Researcher: A tyrosine on one helix marks this site on the target, a bacterial bacteriocin immunity protein.

The target is: MTVITKKDEKIAAAAAALGENFSPDEFVEKFKELHPKDWEKIERSFRKHERDTKPGKSHPMPEPSQYIKNALHVWAGKRK

The starting design, a 65-residue minibinder, is: QKSEKEIFEEISDFLGGSPAEIVEFFRKNDIETSLKFFEKQFENSPEMKREFKIFKKILKKKLSQ

The predicted pose of the binder on its target:
Amino acid sequence: MTVITKKDEKIAAAAAALGENFSPDEFVEKFKELHPKDWEKIERSFRKHERDTKPGKSHPMPEPSQYIKNALHVWAGKRK
Amino acid sequence: QKSEKEIFEEISDFLGGSPAEIVEFFRKNDIETSLKFFEKQFENSPEMKREFKIFKKILKKKLSQ
């Protein structure tokens, strides 16, 4: 199950607020503005993965901004 | 130890979707370009490279169905 509930709805809302021709970085900032509680959940999940990772190993969860960029990428690709 | 199903679910989440959404995404997009986009994010993690290999195997099986 994903970290974000109602993900497609929240991604769509941030994209709609930006209109046409936004960068992935602009999208991340808008998402943080509109959905701060979801952003906090992503950060907590990332920190948990970092804490649970053995020294000298890497953890699998992307950094929070990349996680949101991945979600945007998938959302946009499904709309074709 | 993680099952192949658990690996597919976990990797799908990190790519930004549920398993069903990820399969839908790959049906609608060029598989080589899309895999390259995601694989670059894990290139420095031997653990993730191993799990991503399993993910790709399962993905290709689902796409052939």

Modeller: The structures and binding effects, however believable, are computed rather than measured. Each design is compared with the reference, the best so far.

Researcher: So if I introduce F38L in the binder's third helix, does binding go down?

Modeller: No, it's predicted to hold steady. The phenylalanine rests against target N70 and H73, while leucine makes no lasting contact. The ring seems dispensable, but with no gain, the starting design stays the reference.

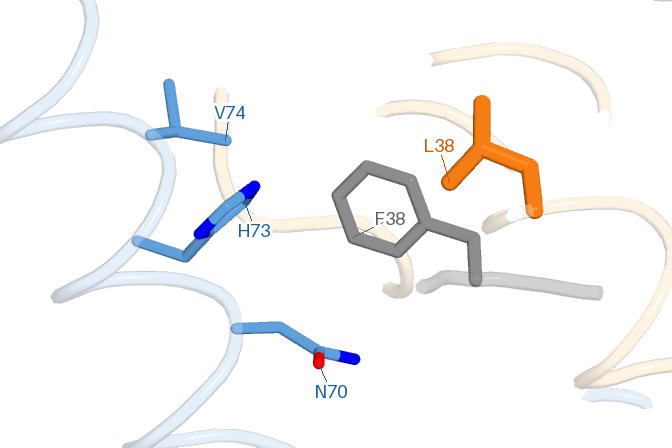
F38L is shown near target N70 and H73, with the old side chain gray, the new one orange and target residues blue. Dashes in these pictures mark polar contacts in a single prediction; the text goes by what most predictions agree on, which may be fewer bonds.

Researcher: Is binding lost with E47K, in helix 4?

Modeller: No, it's preserved in the prediction. Glutamate lies against target K57 and lysine lets go, so that loop contact probably contributes little.

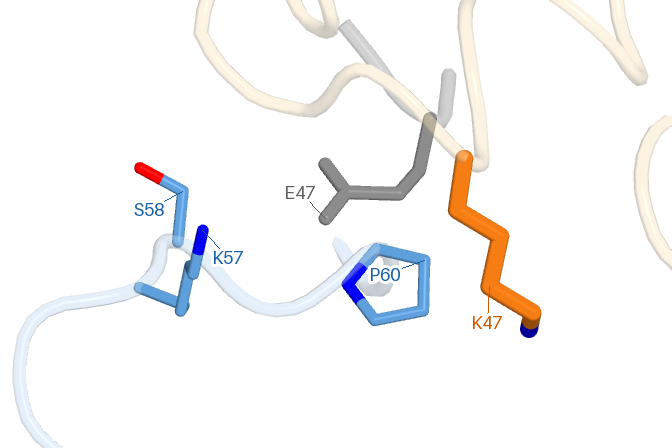
E47K is shown with target K57, S58 and P60.

Researcher: Is the Q41K design worse at binding than the reference?

Modeller: No, they're computed to be comparable. This helix 3 glutamine touches target Q66 and hydrogen-bonds to N70, whereas lysine only grazes them. New contacts from binder D13 and F14 may compensate.

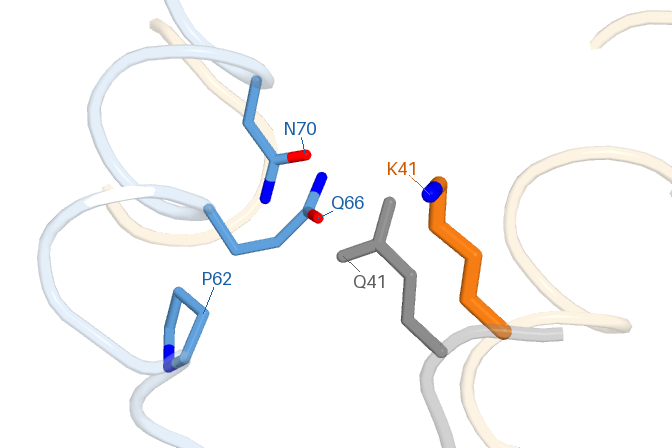
Q41K appears beside target Q66 and N70.

Researcher: Does G16W, in the loop after helix 1, leave binding unchanged?

Modeller: No, predicted binding goes down. Glycine hardly meets the target, while tryptophan reaches a broad patch including I4, I11, Y67 and A71. But hydrogen bonds from binder D13 to target Y67 and from binder F14's backbone to target N70 disappear, suggesting the bulk displaces its neighbours.

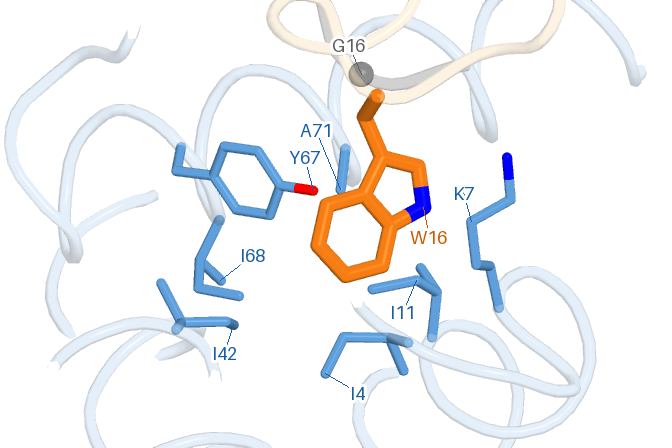
G16W appears among target I4, I11, Y67 and A71.

Researcher: If I introduce G16D instead, does binding go down?

Modeller: Yes, it's expected to drop. Aspartate gains a salt bridge to target K7, but those same hydrogen bonds go, as does binder E21's bridge to target K78. The new pairing apparently can't repay that.

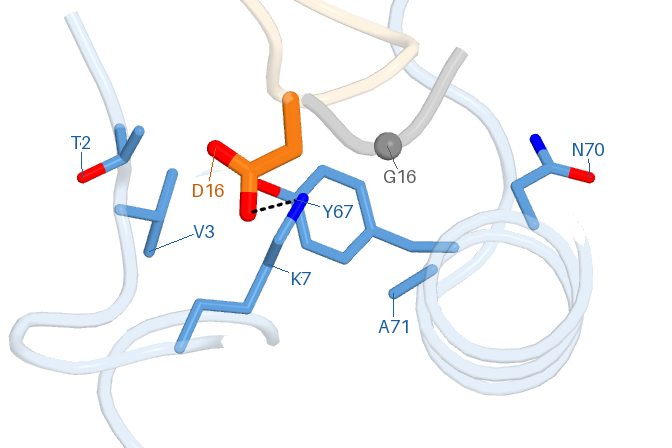
G16D is drawn with target K7, Y67 and N70.

Researcher: Is binding lost with G16A?

Modeller: No, the prediction is a gain, and this becomes the reference. Alanine nestles against target Y67, N70 and A71. Binder D13 loses its hydrogen bond, but F14 keeps its backbone bond to target N70. A methyl group seems to fill the gap without crowding it.

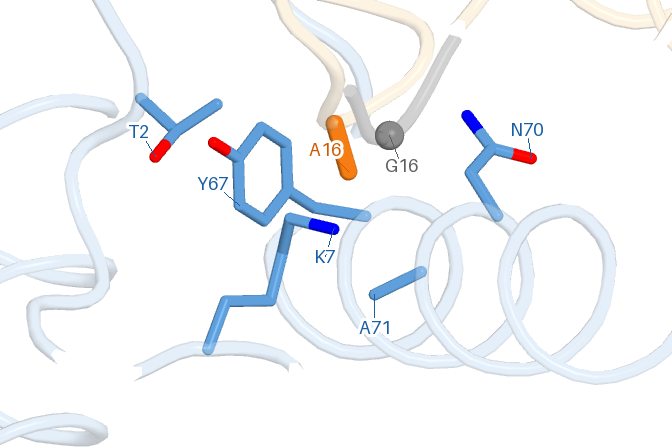
G16A is drawn with target Y67, N70 and A71.

Researcher: Is the A16L design worse at binding than this reference?

Modeller: Yes, it's predicted to be far worse. Leucine trades alanine's contacts for target V74 and a backbone bond to K7, and binder F14 loses its bond to target N70. Every side chain larger than alanine tried here costs that bond, which suggests limited room.

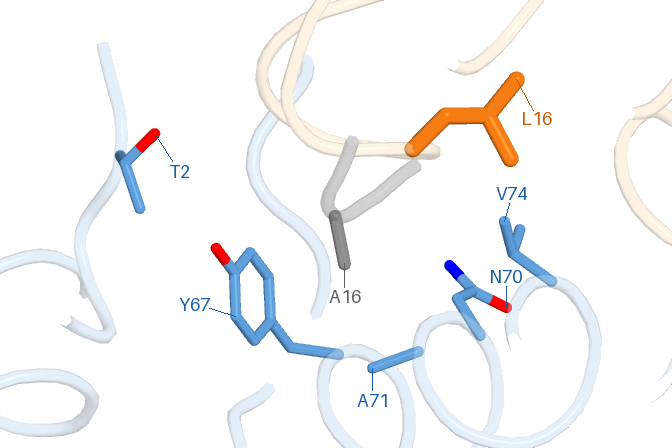
A16L is shown near target Y67, A71 and V74.

Researcher: Does N44H, in the loop after helix 3, leave binding unchanged?

Modeller: Yes, essentially unchanged as modelled. The asparagine's backbone hydrogen-bonds to target S58, which histidine merely brushes, so that bond looks expendable.

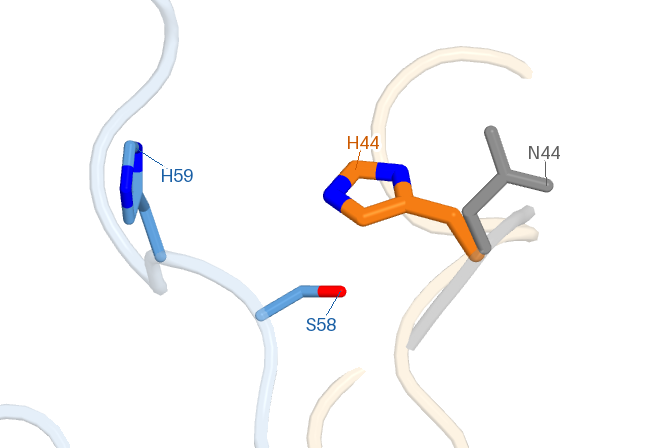
N44H appears beside target S58 and H59.

Researcher: So if I introduce F25W in helix 2, does binding go down?

Modeller: Yes, predicted binding drops sharply. Both rings cover target H73, V74 and G77, and tryptophan even adds hydrogen bonds to the target backbone. However, binder E24's contact and K28's hydrogen bond with target K78 vanish, perhaps because the larger ring shifts the helix.

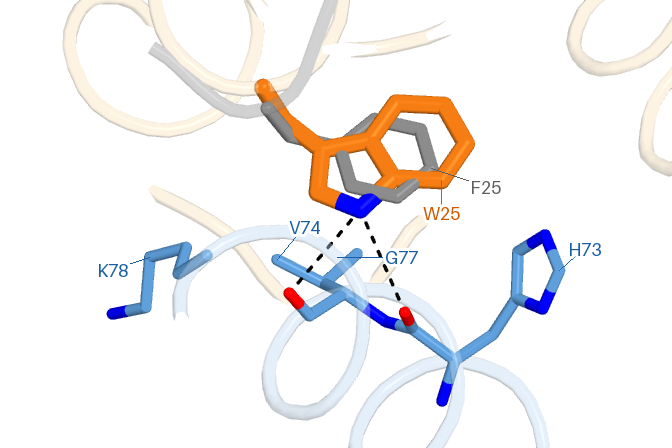
F25W is shown with target H73, V74, G77 and K78.

Researcher: Is binding lost with E21W, on the same helix?

Modeller: Yes, computed binding declines steeply. Glutamate forms salt bridges with target K7 and K78. Tryptophan leans on target D8, V74 and K78, but surface contact apparently can't replace the charge pairing.

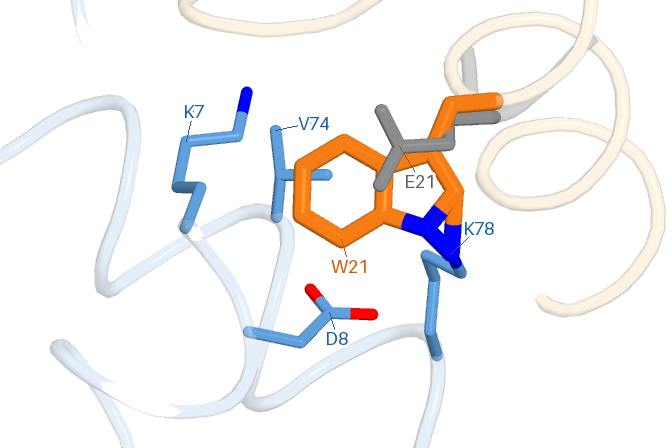
E21W appears among target K7, D8, V74 and K78.

Researcher: Is the E21Q design worse at binding than the reference?

Modeller: Yes, worse in the prediction. Glutamine is similar in size but neutral, and only skims the target. The lost salt bridges seem to outweigh any relief from repulsion by nearby target D8.

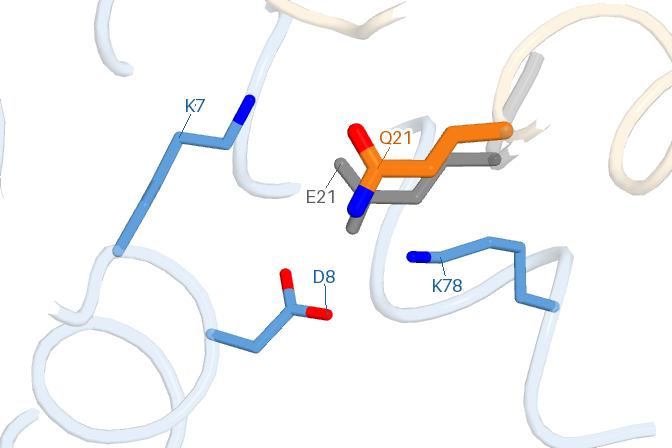
E21Q is drawn with target K7, D8 and K78.

Researcher: Does K28D, late in helix 2, leave binding unchanged?

Modeller: No, modelled binding goes down. Lysine lies along target K78 and hydrogen-bonds to its backbone. Aspartate, shorter and unable to donate that bond, just grazes target G77, and binder E24 and N29 lose contacts too.

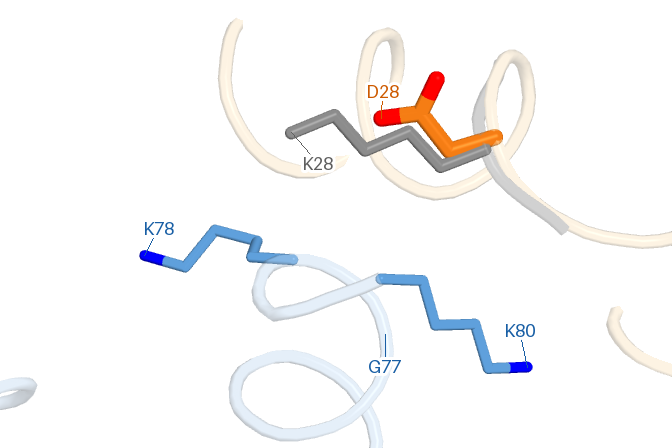
K28D is shown near target G77, K78 and K80.

Researcher: If I introduce N29D in the following loop, does binding go down?

Modeller: Yes, a large drop is predicted. Asparagine hydrogen-bonds to target K80 and the backbone of G77. Aspartate makes a salt bridge with that lysine but lacks the amide donor for the backbone bond, which may matter more.

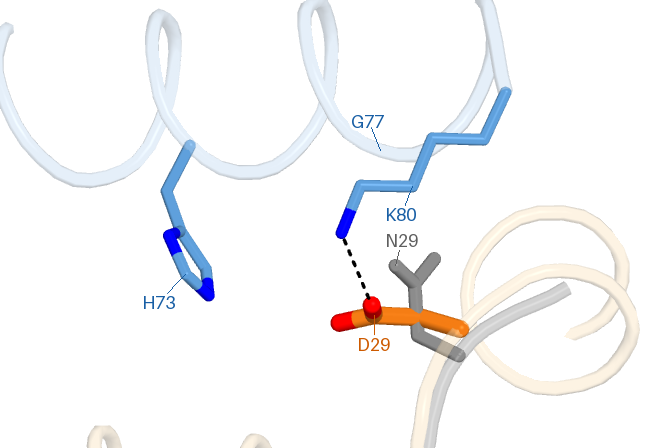
N29D appears with target H73, G77 and K80.

Researcher: Is binding lost with N29E?

Modeller: Yes, computed binding again declines heavily. Glutamate stays against target G77 and K80 and adds a salt bridge, yet also loses the backbone bond. Both substitutions point to a preference for the neutral amide.

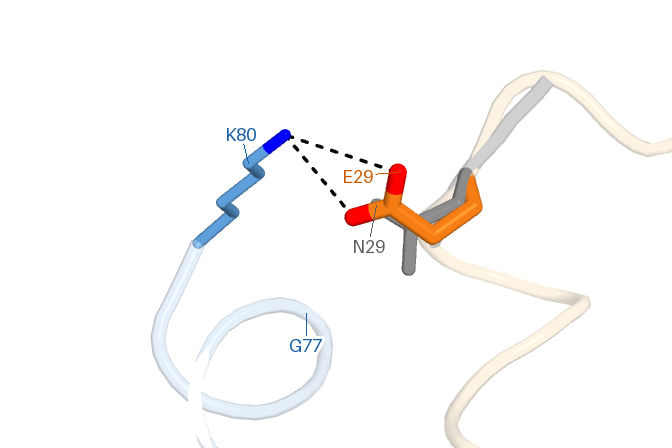
N29E appears beside target G77 and K80.

Researcher: Is the F38N design worse at binding than the reference?

Modeller: Yes, far worse as modelled. Asparagine replaces the ring's contacts at target N70 and H73 with a hydrogen bond to N70, while binder Q41 loses its own. Since leucine is tolerated in the starting design, this position probably needs hydrophobic bulk, perhaps to support the binder's fold.

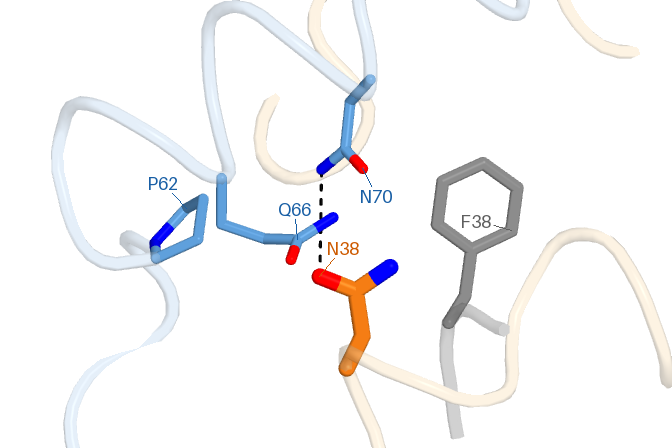
F38N is shown near target Q66 and N70, with the old binder laid onto the new pose.

Researcher: Does M48G, in helix 4, leave binding unchanged?

Modeller: Yes, it's expected to stay about the same. Methionine touches target P60 and glycine has no side chain to do so, suggesting a minor contact.

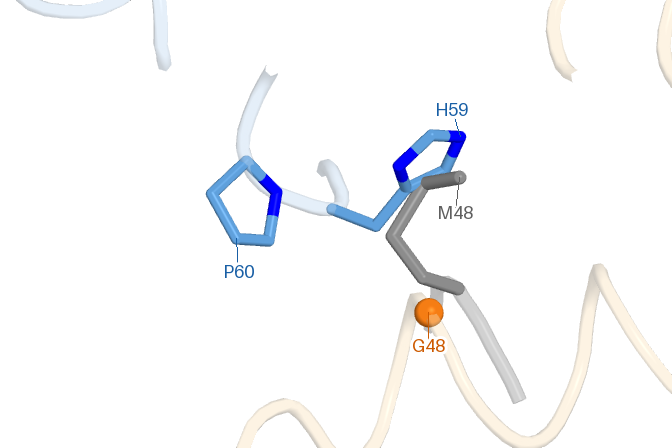
M48G is drawn with target H59 and P60.

Researcher: So if I introduce L15M in helix 1, does binding go down?

Modeller: No, predicted binding goes up, and L15M joins G16A in the reference. Leucine and methionine both only brush target N70, A71 and V74, so the contacts don't explain the gain.

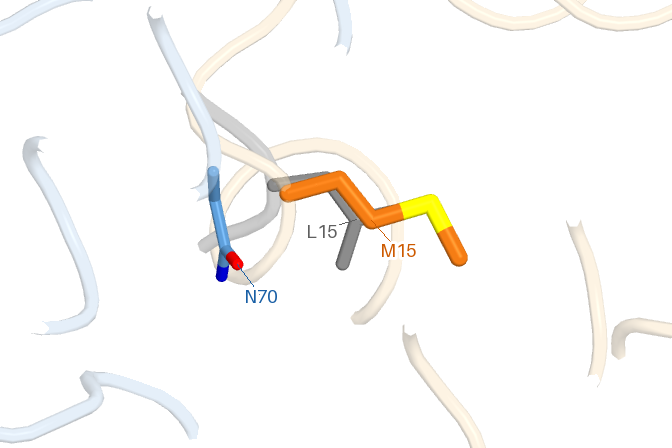
L15M is shown beside target N70.

Researcher: Is binding lost with D13L, also in helix 1?

Modeller: No, it's computed to improve, making this the reference. Aspartate by now scarcely reaches target M1 and Y67, whereas leucine settles against M1, P60 and M61. A nonpolar side chain plausibly suits that greasy patch. Binder E10 also gains contact with target P60.

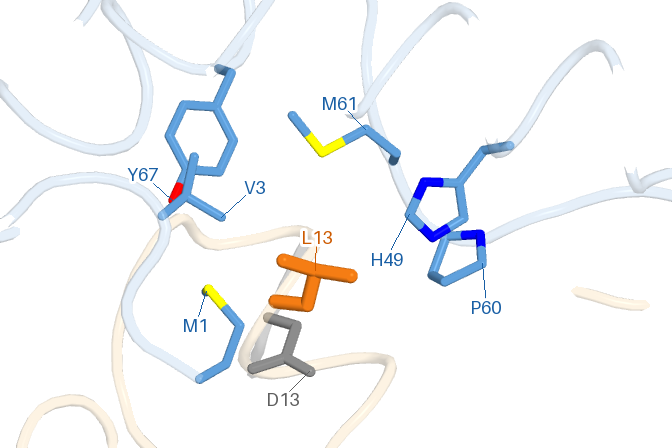
D13L appears among target M1, P60, M61 and Y67.

Researcher: Is the E10F design worse at binding than that reference?

Modeller: Yes, it's predicted to be worse. From helix 1, phenylalanine keeps glutamate's contact with target P60 and adds H59, while binder E47 rearranges at target S58. These contacts offer no clear reason for the loss.

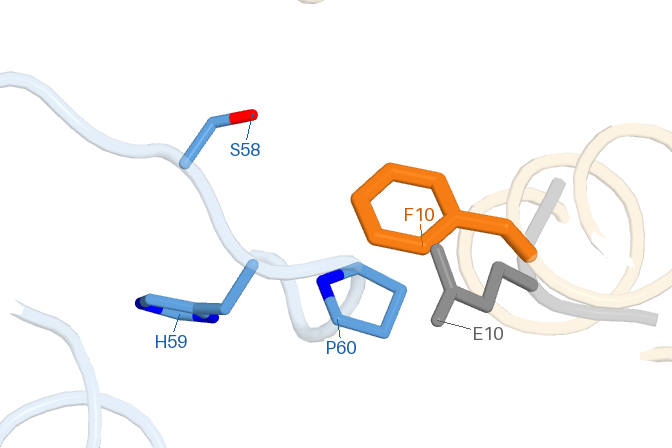
E10F is drawn with target S58, H59 and P60.

Researcher: Which design is best overall?

Modeller: The one carrying D13L, L15M and G16A, which is predicted to bind far better than the start.

Its sequence is: QKSEKEIFEEISLFMAGSPAEIVEFFRKNDIETSLKFFEKQFENSPEMKREFKIFKKILKKKLSQ

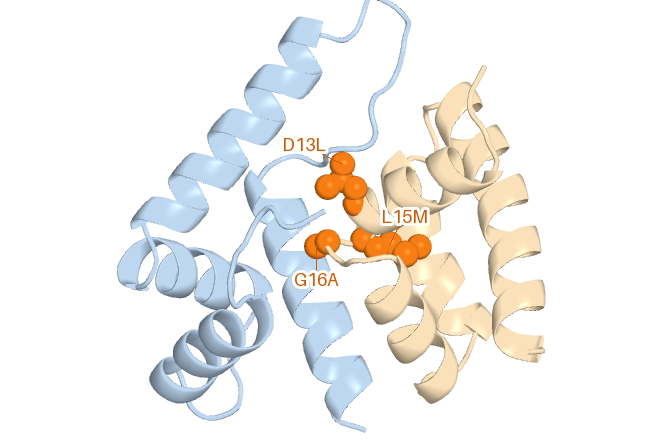
The final complex shows the target in pale blue and the binder in pale orange, with side chains that differ from the start as orange spheres.

Researcher: What does this target want from a binder?

Modeller: The predictions favor closely fitted nonpolar side chains: alanine at binder position 16 against target Y67, N70 and A71, leucine at 13 against target M1, P60 and M61, and phenylalanine at 25 over target H73, V74 and G77. They also favor methionine at binder position 15, a hydrophobic residue at 38, and apparently an intact backbone bond from binder F14 to target N70.

Among polar residues, they favor binder E21 between target K7 and K78, with binder K28 and N29 donating hydrogen bonds to the target backbone. Binder positions 41, 44, 47 and 48 tolerate the substitutions tried.

On the binder, they argue against going larger than alanine at 16, tryptophan at 25, phenylalanine at 10, asparagine at 38, losing the charge at 21, and acids at 28 or 29. Extra contacts alone don't ensure better predicted binding, especially when they cost a backbone hydrogen bond or salt bridge.